Engineer: An exposed aspartate sits on a strand of our target, a copper-translocating P-type ATPase from Actinobacillus delphinicola. The binder is a nanobody.

The target sequence, possibly only part of the protein, is: MKTTVLKLSELSCGHCVASTKKALEAVPGVVSADVTIDKAIVLGDVDAHALIKAVKDAGYKAQLENDDHTIVLNLSDLSCDHCVGTTKKALEAVPGVSDVQVSLNKAIVKGDASPEALITAVEKAGYKATLASAK

The starting nanobody is: QVQLQESGGGLVEAGGSLRLSCLGSGLLSSFDVMGWFRQAPGKEREFVASIFWEYGSTNYADSVKGRFTISRDNAKNTVYLQMSSLKPEDTAVYYCAGFNYYGYEVWGQGTQVTVSS

How do they meet?

Analyst: Every structure and binding effect here is computed, not measured. Numbering runs sequentially along each chain, with no antibody scheme. That aspartate is target D34, and the binder's CDR2 loop covers its strand. Binder CDR1 and CDR3 meet target T3 and L43, while framework F37 and F47 rest against target V31.

Engineer: Could S57→Y give the binder a tighter hold on the target?

Analyst: No, the predicted hold is looser. Binder S57 in CDR2 hydrogen bonds to target D34. The mutant has no reliable modelled pose, so I can only infer that the ring is too bulky there. The starting design remains the current lead.

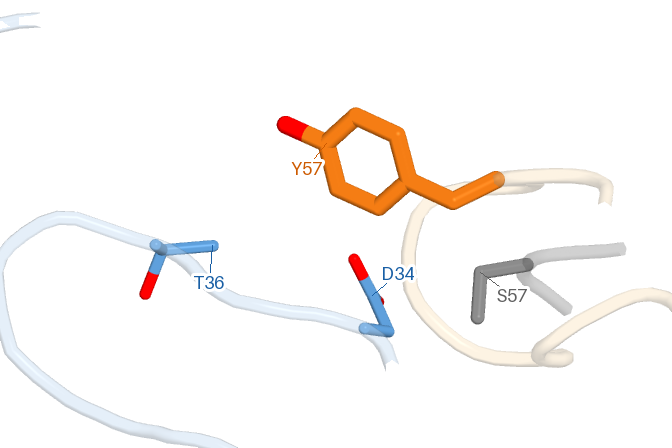
Binder S57→Y beside target D34 and T36, with the old side chain gray, the new one orange and target residues blue. Dashes in these pictures mark polar contacts in a single prediction; some don't hold up in repeat predictions, and the text doesn't count them.

Engineer: Would N59→S likely compromise the binder's hold?

Analyst: Unlikely; the predicted hold stays about the same. In CDR2, N59 touches target S32 and hydrogen bonds to K21 and the A33 backbone. Serine bonds to K21 and E25 on the target's helix, apparently an even trade. We keep N59.

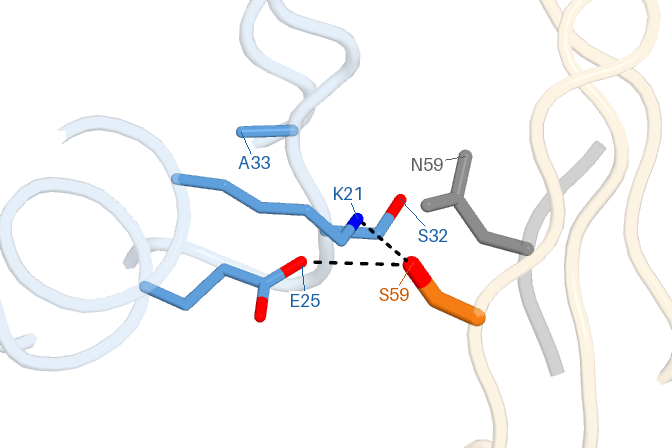
Binder N59→S with target K21, E25, S32 and A33.

Engineer: Should I expect D32→N together with Y55→R to boost binding?

Analyst: Yes, a boost is predicted. In CDR1, N32 keeps the aspartate's hydrogen bond and packing with target T3. In CDR2, R55 lies against target T36 as tyrosine does, but adds packing and a salt bridge with D34. That charge pairing is a plausible cause, though this mutant cannot separate the swaps. Both enter the current lead.

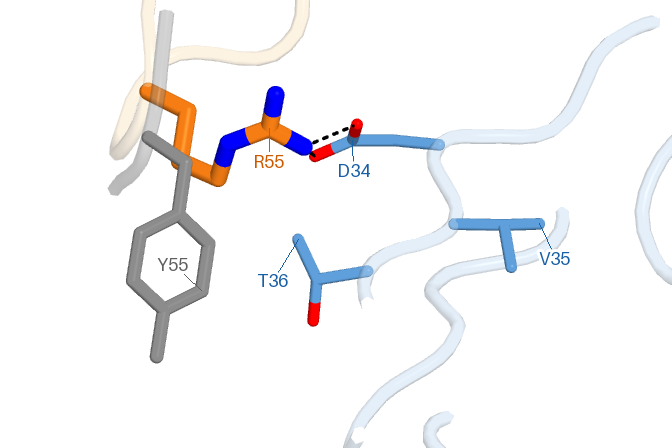
Binder Y55→R with target D34, V35 and T36.

Engineer: Evaluate how F52→Y with S57→D affects this binder compared with the current lead.

Analyst: It is predicted to underperform by a wide margin. Binder F52 in CDR2 lies across target S32, A33, D34 and I41, and S57 bonds to D34. The mutant cannot be placed with confidence. An added hydroxyl may crowd the patch, or the new carboxylate may repel D34. Neither swap is kept.

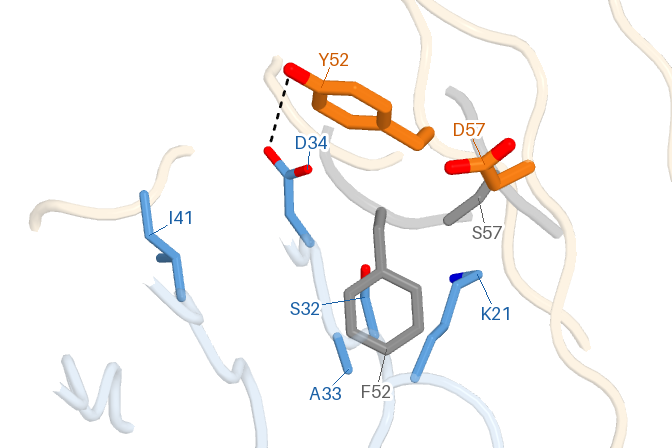
Binder F52→Y and S57→D with target K21, S32, A33, D34 and I41.

Engineer: If we make R55→F, do we lose affinity?

Analyst: Yes, predicted affinity falls sharply. No dependable pose emerges, but phenylalanine cannot reproduce arginine's salt bridge to target D34. Since this swap comes alone, it suggests that a large hydrophobic group is no substitute for that pairing. R55 stays.

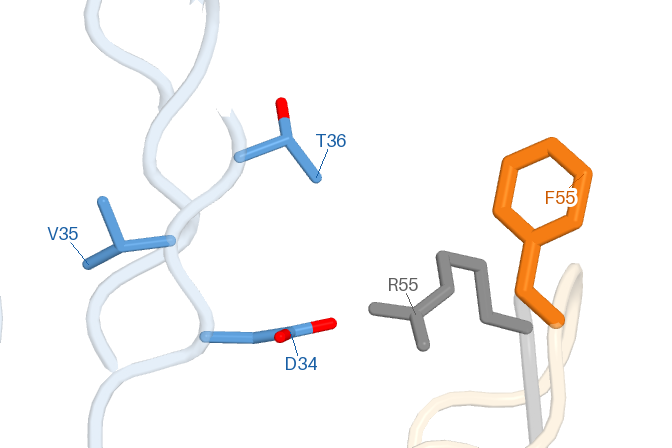
Binder R55→F with target D34, V35 and T36.

Engineer: Could S57→T tighten the hold?

Analyst: No, the modelled hold stays similar. Threonine preserves the hydroxyl and its hydrogen bond to target D34, and adds some packing there without evident benefit. A small hydroxyl side chain seems sufficient, and the current lead keeps serine.

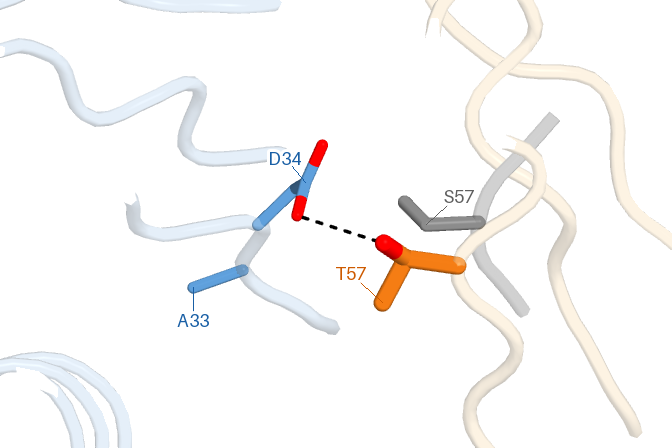
Binder S57→T with target A33 and D34.

Engineer: Would S50→T likely compromise the hold?

Analyst: Unlikely; the hold is predicted to tighten. Binder S50 in CDR2 hydrogen bonds to target S32, and threonine keeps that bond while also nestling against the same residue. Its methyl group may fill a small gap. Nearby, binder N59 gives up a bond to target E25 and packing on S32 for hydrogen bonds to K21, S32 and the A33 backbone. T50 joins the current lead.

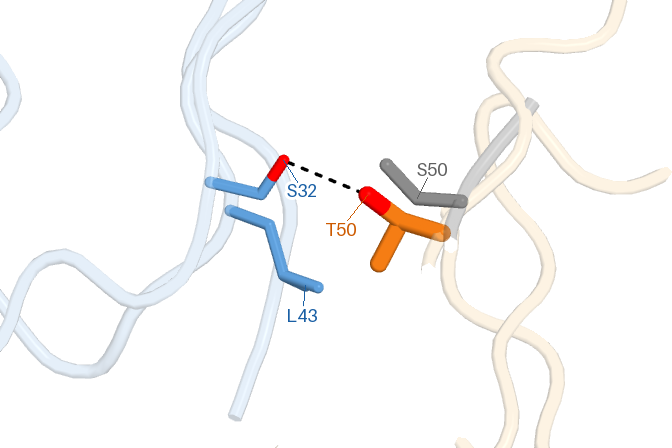
Binder S50→T with target S32 and L43.

Engineer: Should I expect E54→R to boost binding?

Analyst: No, expect essentially no change. Binder E54 in CDR2 forms a salt bridge with target K39, whereas arginine puts a positive charge near that lysine. The contacts don't explain why this goes unpenalized, though water can screen exposed charges. We keep E54.

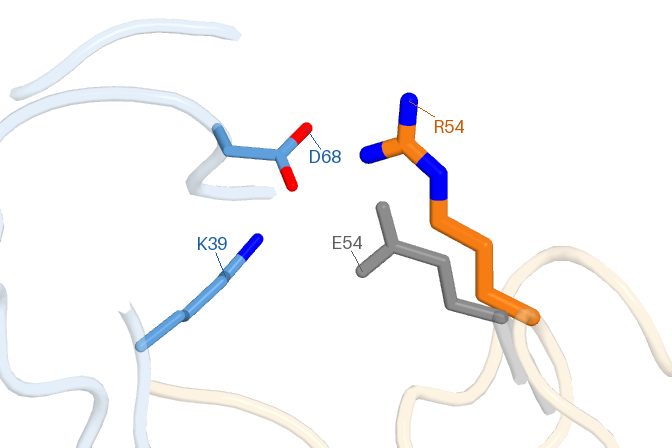
Binder E54→R with target K39 and D68, the old binder laid onto the new pose.

Engineer: Evaluate S57→R with F99→G against the current lead.

Analyst: This mutant is predicted to underperform badly, and its pose is uncertain. Arginine replaces the small hydroxyl that bonds to target D34, while glycine removes the CDR3 ring that rests on target M1 and L43. Crowding, lost hydrophobic packing or a floppier loop could each contribute. Both swaps are dropped.

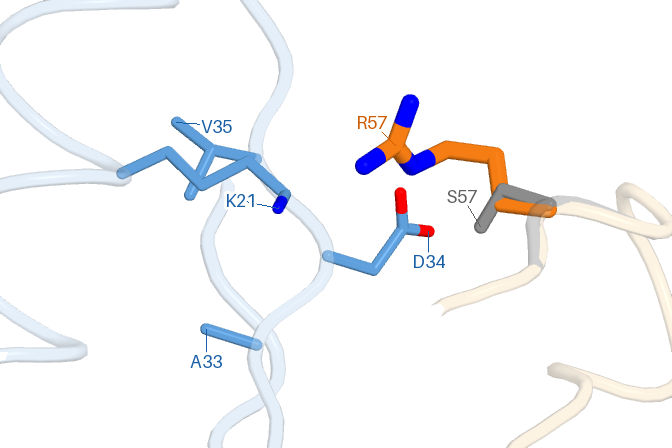
Binder S57→R with target K21, A33, D34 and V35, the mutant laid onto the earlier design's pose.

Engineer: If we make V33→F and R55→L, do we lose affinity?

Analyst: Yes, computed affinity drops steeply, with no trustworthy pose. Binder V33 in CDR1 fits against target T3 and L43, where phenylalanine may be too large. Leucine, meanwhile, cannot make R55's salt bridge to target D34. I can't divide the blame, and neither swap is carried forward.

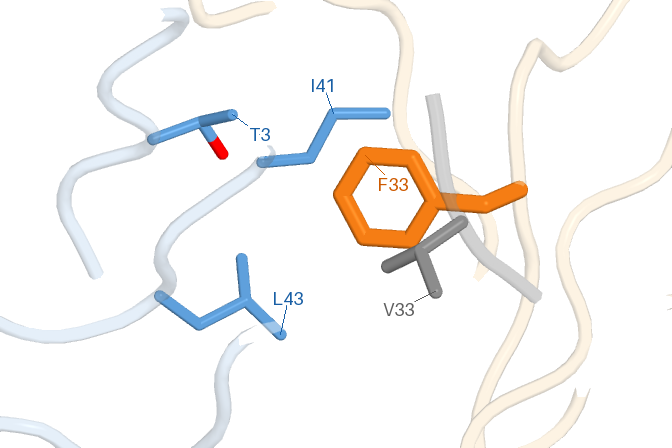
Binder V33→F with target T3, I41 and L43.

Engineer: Could S30→D give the binder a tighter hold?

Analyst: No, the predicted hold is similar. Binder S30 in CDR1 only grazes target L131, and aspartate rests against target S133 instead. This looks like one peripheral contact exchanged for another, and S30 stays.

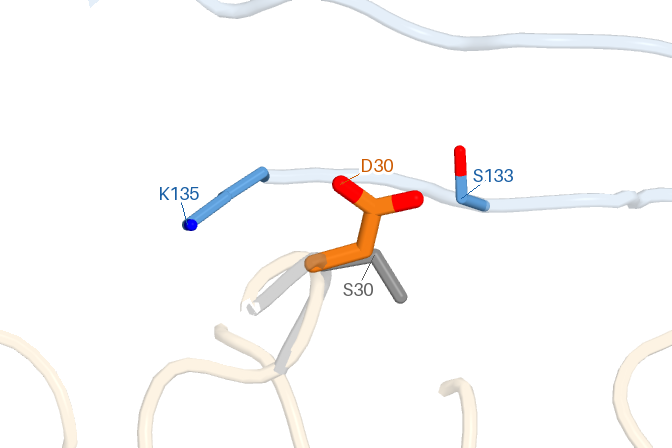
Binder S30→D with target S133 and K135, the old binder laid onto the new pose.

Engineer: Would Y101→R likely compromise the hold?

Analyst: Unlikely; the modelled hold tightens. Binder Y101 in CDR3 leans on target H69 and makes a backbone hydrogen bond to T3. Arginine keeps that bond, lies against target V5, and reaches E65 with both a salt bridge and a hydrogen bond to its backbone.

The pose also shifts. Binder Y102 leaves target I71 and P115 for T70, V72 and a backbone hydrogen bond to K106, and binder R55 loses its packing on D34 but keeps the salt bridge. The gain may reflect both the new charge pair and this resettling. R101 joins the current lead.

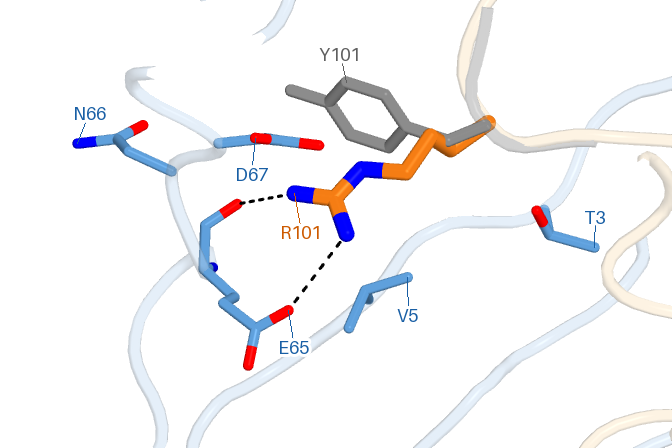
Binder Y101→R with target T3, V5, E65, N66 and D67, the old binder laid onto the new pose.

Engineer: Should I expect R55→K to boost binding?

Analyst: No, expect a decline. Arginine pairs with target D34 and rests on T36, but lysine finds no lasting contact, and binder V33 loses touch with target L43. Positive charge alone seems insufficient; arginine's longer reach and flat, hydrogen-bonding guanidinium group probably suit this aspartate better. We keep R55.

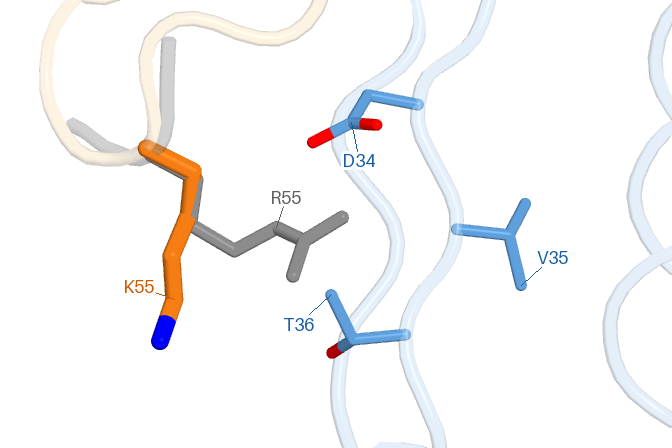
Binder R55→K with target D34, V35 and T36.

Engineer: Evaluate how Y104→L compares with the current lead.

Analyst: It is predicted to roughly match it. Binder Y104 in CDR3 only brushes target Q101 and I108, and leucine just skims S103, so there seems little to lose at this spot. Elsewhere, binder N32 and V33 shed contacts while R101 gains packing on target E65, with no clear net effect. Y104 stays.

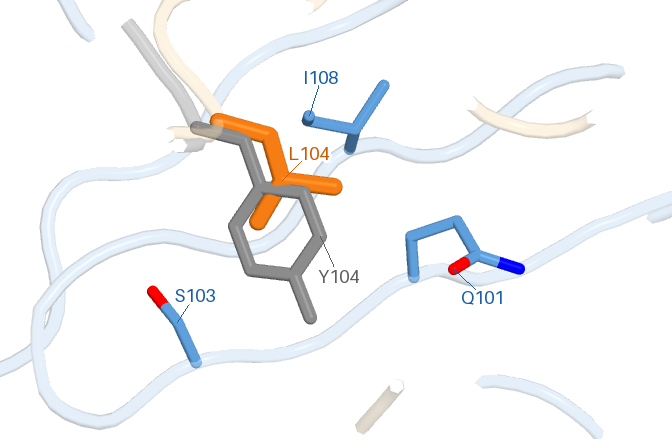
Binder Y104→L with target Q101, S103 and I108.

Engineer: If we make F52→R, do we lose affinity?

Analyst: Yes, a large loss is predicted. The binder's ring covers target S32, A33, D34 and I41, and the mutant has no convincing pose. Although D34 offers an opposite charge, a flexible, charged side chain is probably a poor replacement for a flat hydrophobic face on these strands. F52 stays.

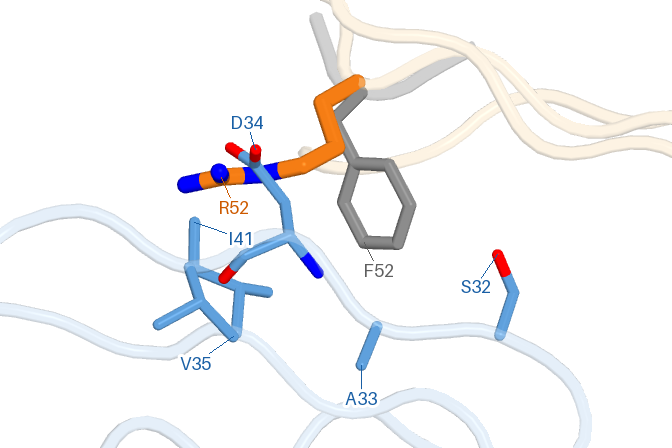
Binder F52→R with target S32, A33, D34, V35 and I41, the mutant laid onto the earlier design's pose.

Engineer: Could N32→Q tighten the hold?

Analyst: No, the computed hold stays similar. Glutamine still hydrogen bonds to target T3, though without asparagine's packing, and binder N100 gains a bond to target Q101. Either amide seems to serve, and the current lead keeps N32.

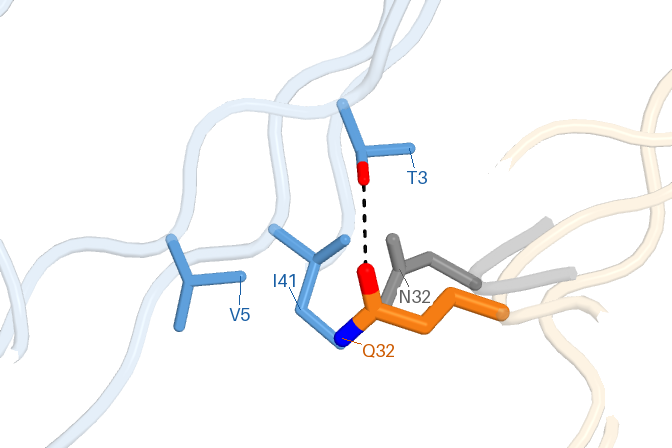
Binder N32→Q with target T3, V5 and I41.

Engineer: Would R101→L likely compromise the hold?

Analyst: Yes, a weaker hold is predicted. Leucine sits against target T3 and V5, but arginine's links to E65 and the backbone bond to T3 are gone. The pose shifts, binder N32 loses its bond to target T3, and binder V33 comes away from T3 and L43. Hydrophobic contact apparently cannot replace the polar anchoring, so R101 stays.

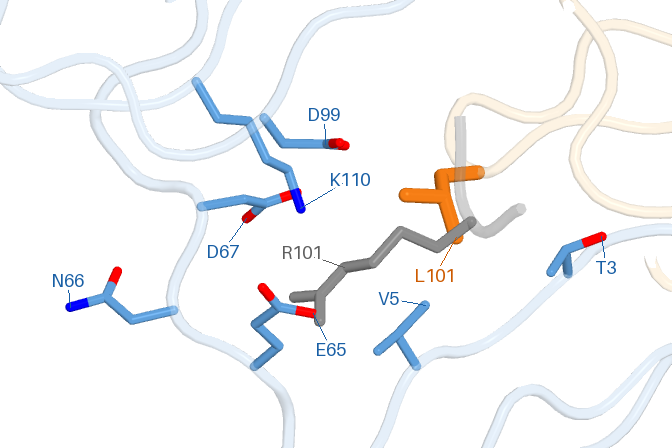
Binder R101→L with nearby target residues including T3, V5, E65 and D67.

Engineer: Should I expect F52→A to boost binding?

Analyst: No, expect a steep decline. Alanine touches only target D34, giving up the ring's contacts with S32, A33 and I41. Binder V33 also loses target L43, and binder N59 merely touches target S32 instead of bonding to it. The ring's broad coverage seems important, and it may also steady its neighbours. We keep F52.

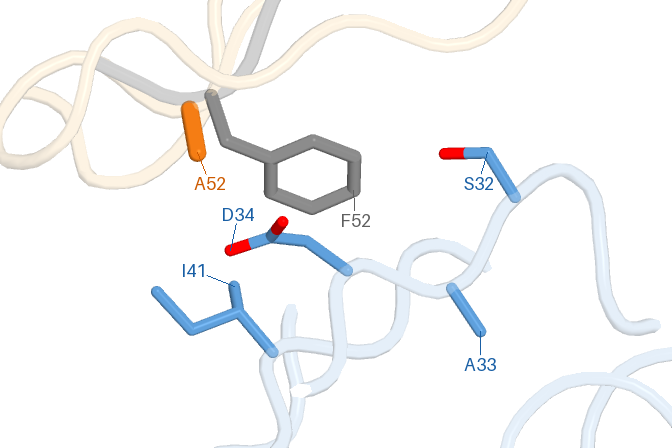
Binder F52→A with target S32, A33, D34 and I41.

Engineer: Which design comes out best overall?

Analyst: The one carrying D32→N, S50→T, Y55→R and Y101→R. It is predicted to bind far better than the starting nanobody, and its interface is modelled with confidence.

Its sequence is: QVQLQESGGGLVEAGGSLRLSCLGSGLLSSFNVMGWFRQAPGKEREFVATIFWERGSTNYADSVKGRFTISRDNAKNTVYLQMSSLKPEDTAVYYCAGFNRYGYEVWGQGTQVTVSS

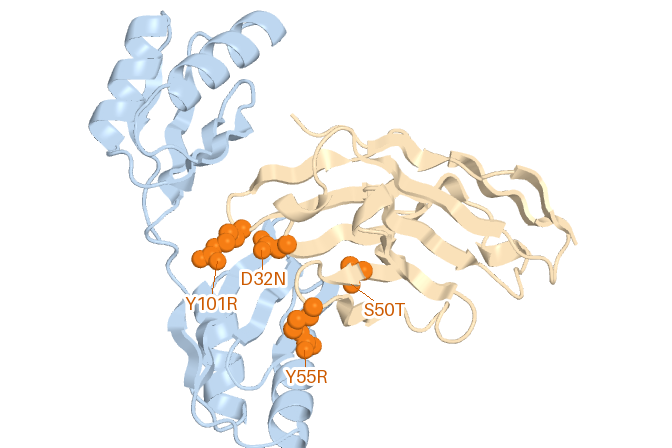
The whole final complex, with the target pale blue, the binder pale orange and the side chains that differ from the start as orange spheres.

Engineer: So what does this target want from a binder?

Analyst: The predictions favor a CDR2 closely fitted to the target strand from S32 to T36. That means phenylalanine at binder position 52 to cover the strand and neighbouring I41, threonine at 50 to bond and pack with target S32, and arginine at 55 to pair with D34. At 57, a small hydroxyl side chain, serine or threonine, gives D34 a further partner.

In CDR3, they favor arginine at 101, reaching target E65 while the loop's backbone bonds to T3. Binder V33, F37, F47 and F99 supply hydrophobic contact around target M1, V31 and L43, though no mutant isolates their contributions. Binder positions 30, 32, 54, 59 and 104 tolerate the swaps tried, so even a modelled salt bridge, like that of E54, can be dispensable.

The predictions argue against shrinking or charging F52, placing tyrosine at 57, or replacing R55 or R101 with a hydrophobic residue. At 55 even lysine falls short, which suggests that this target needs the shape of the side chain matched as well as its charge.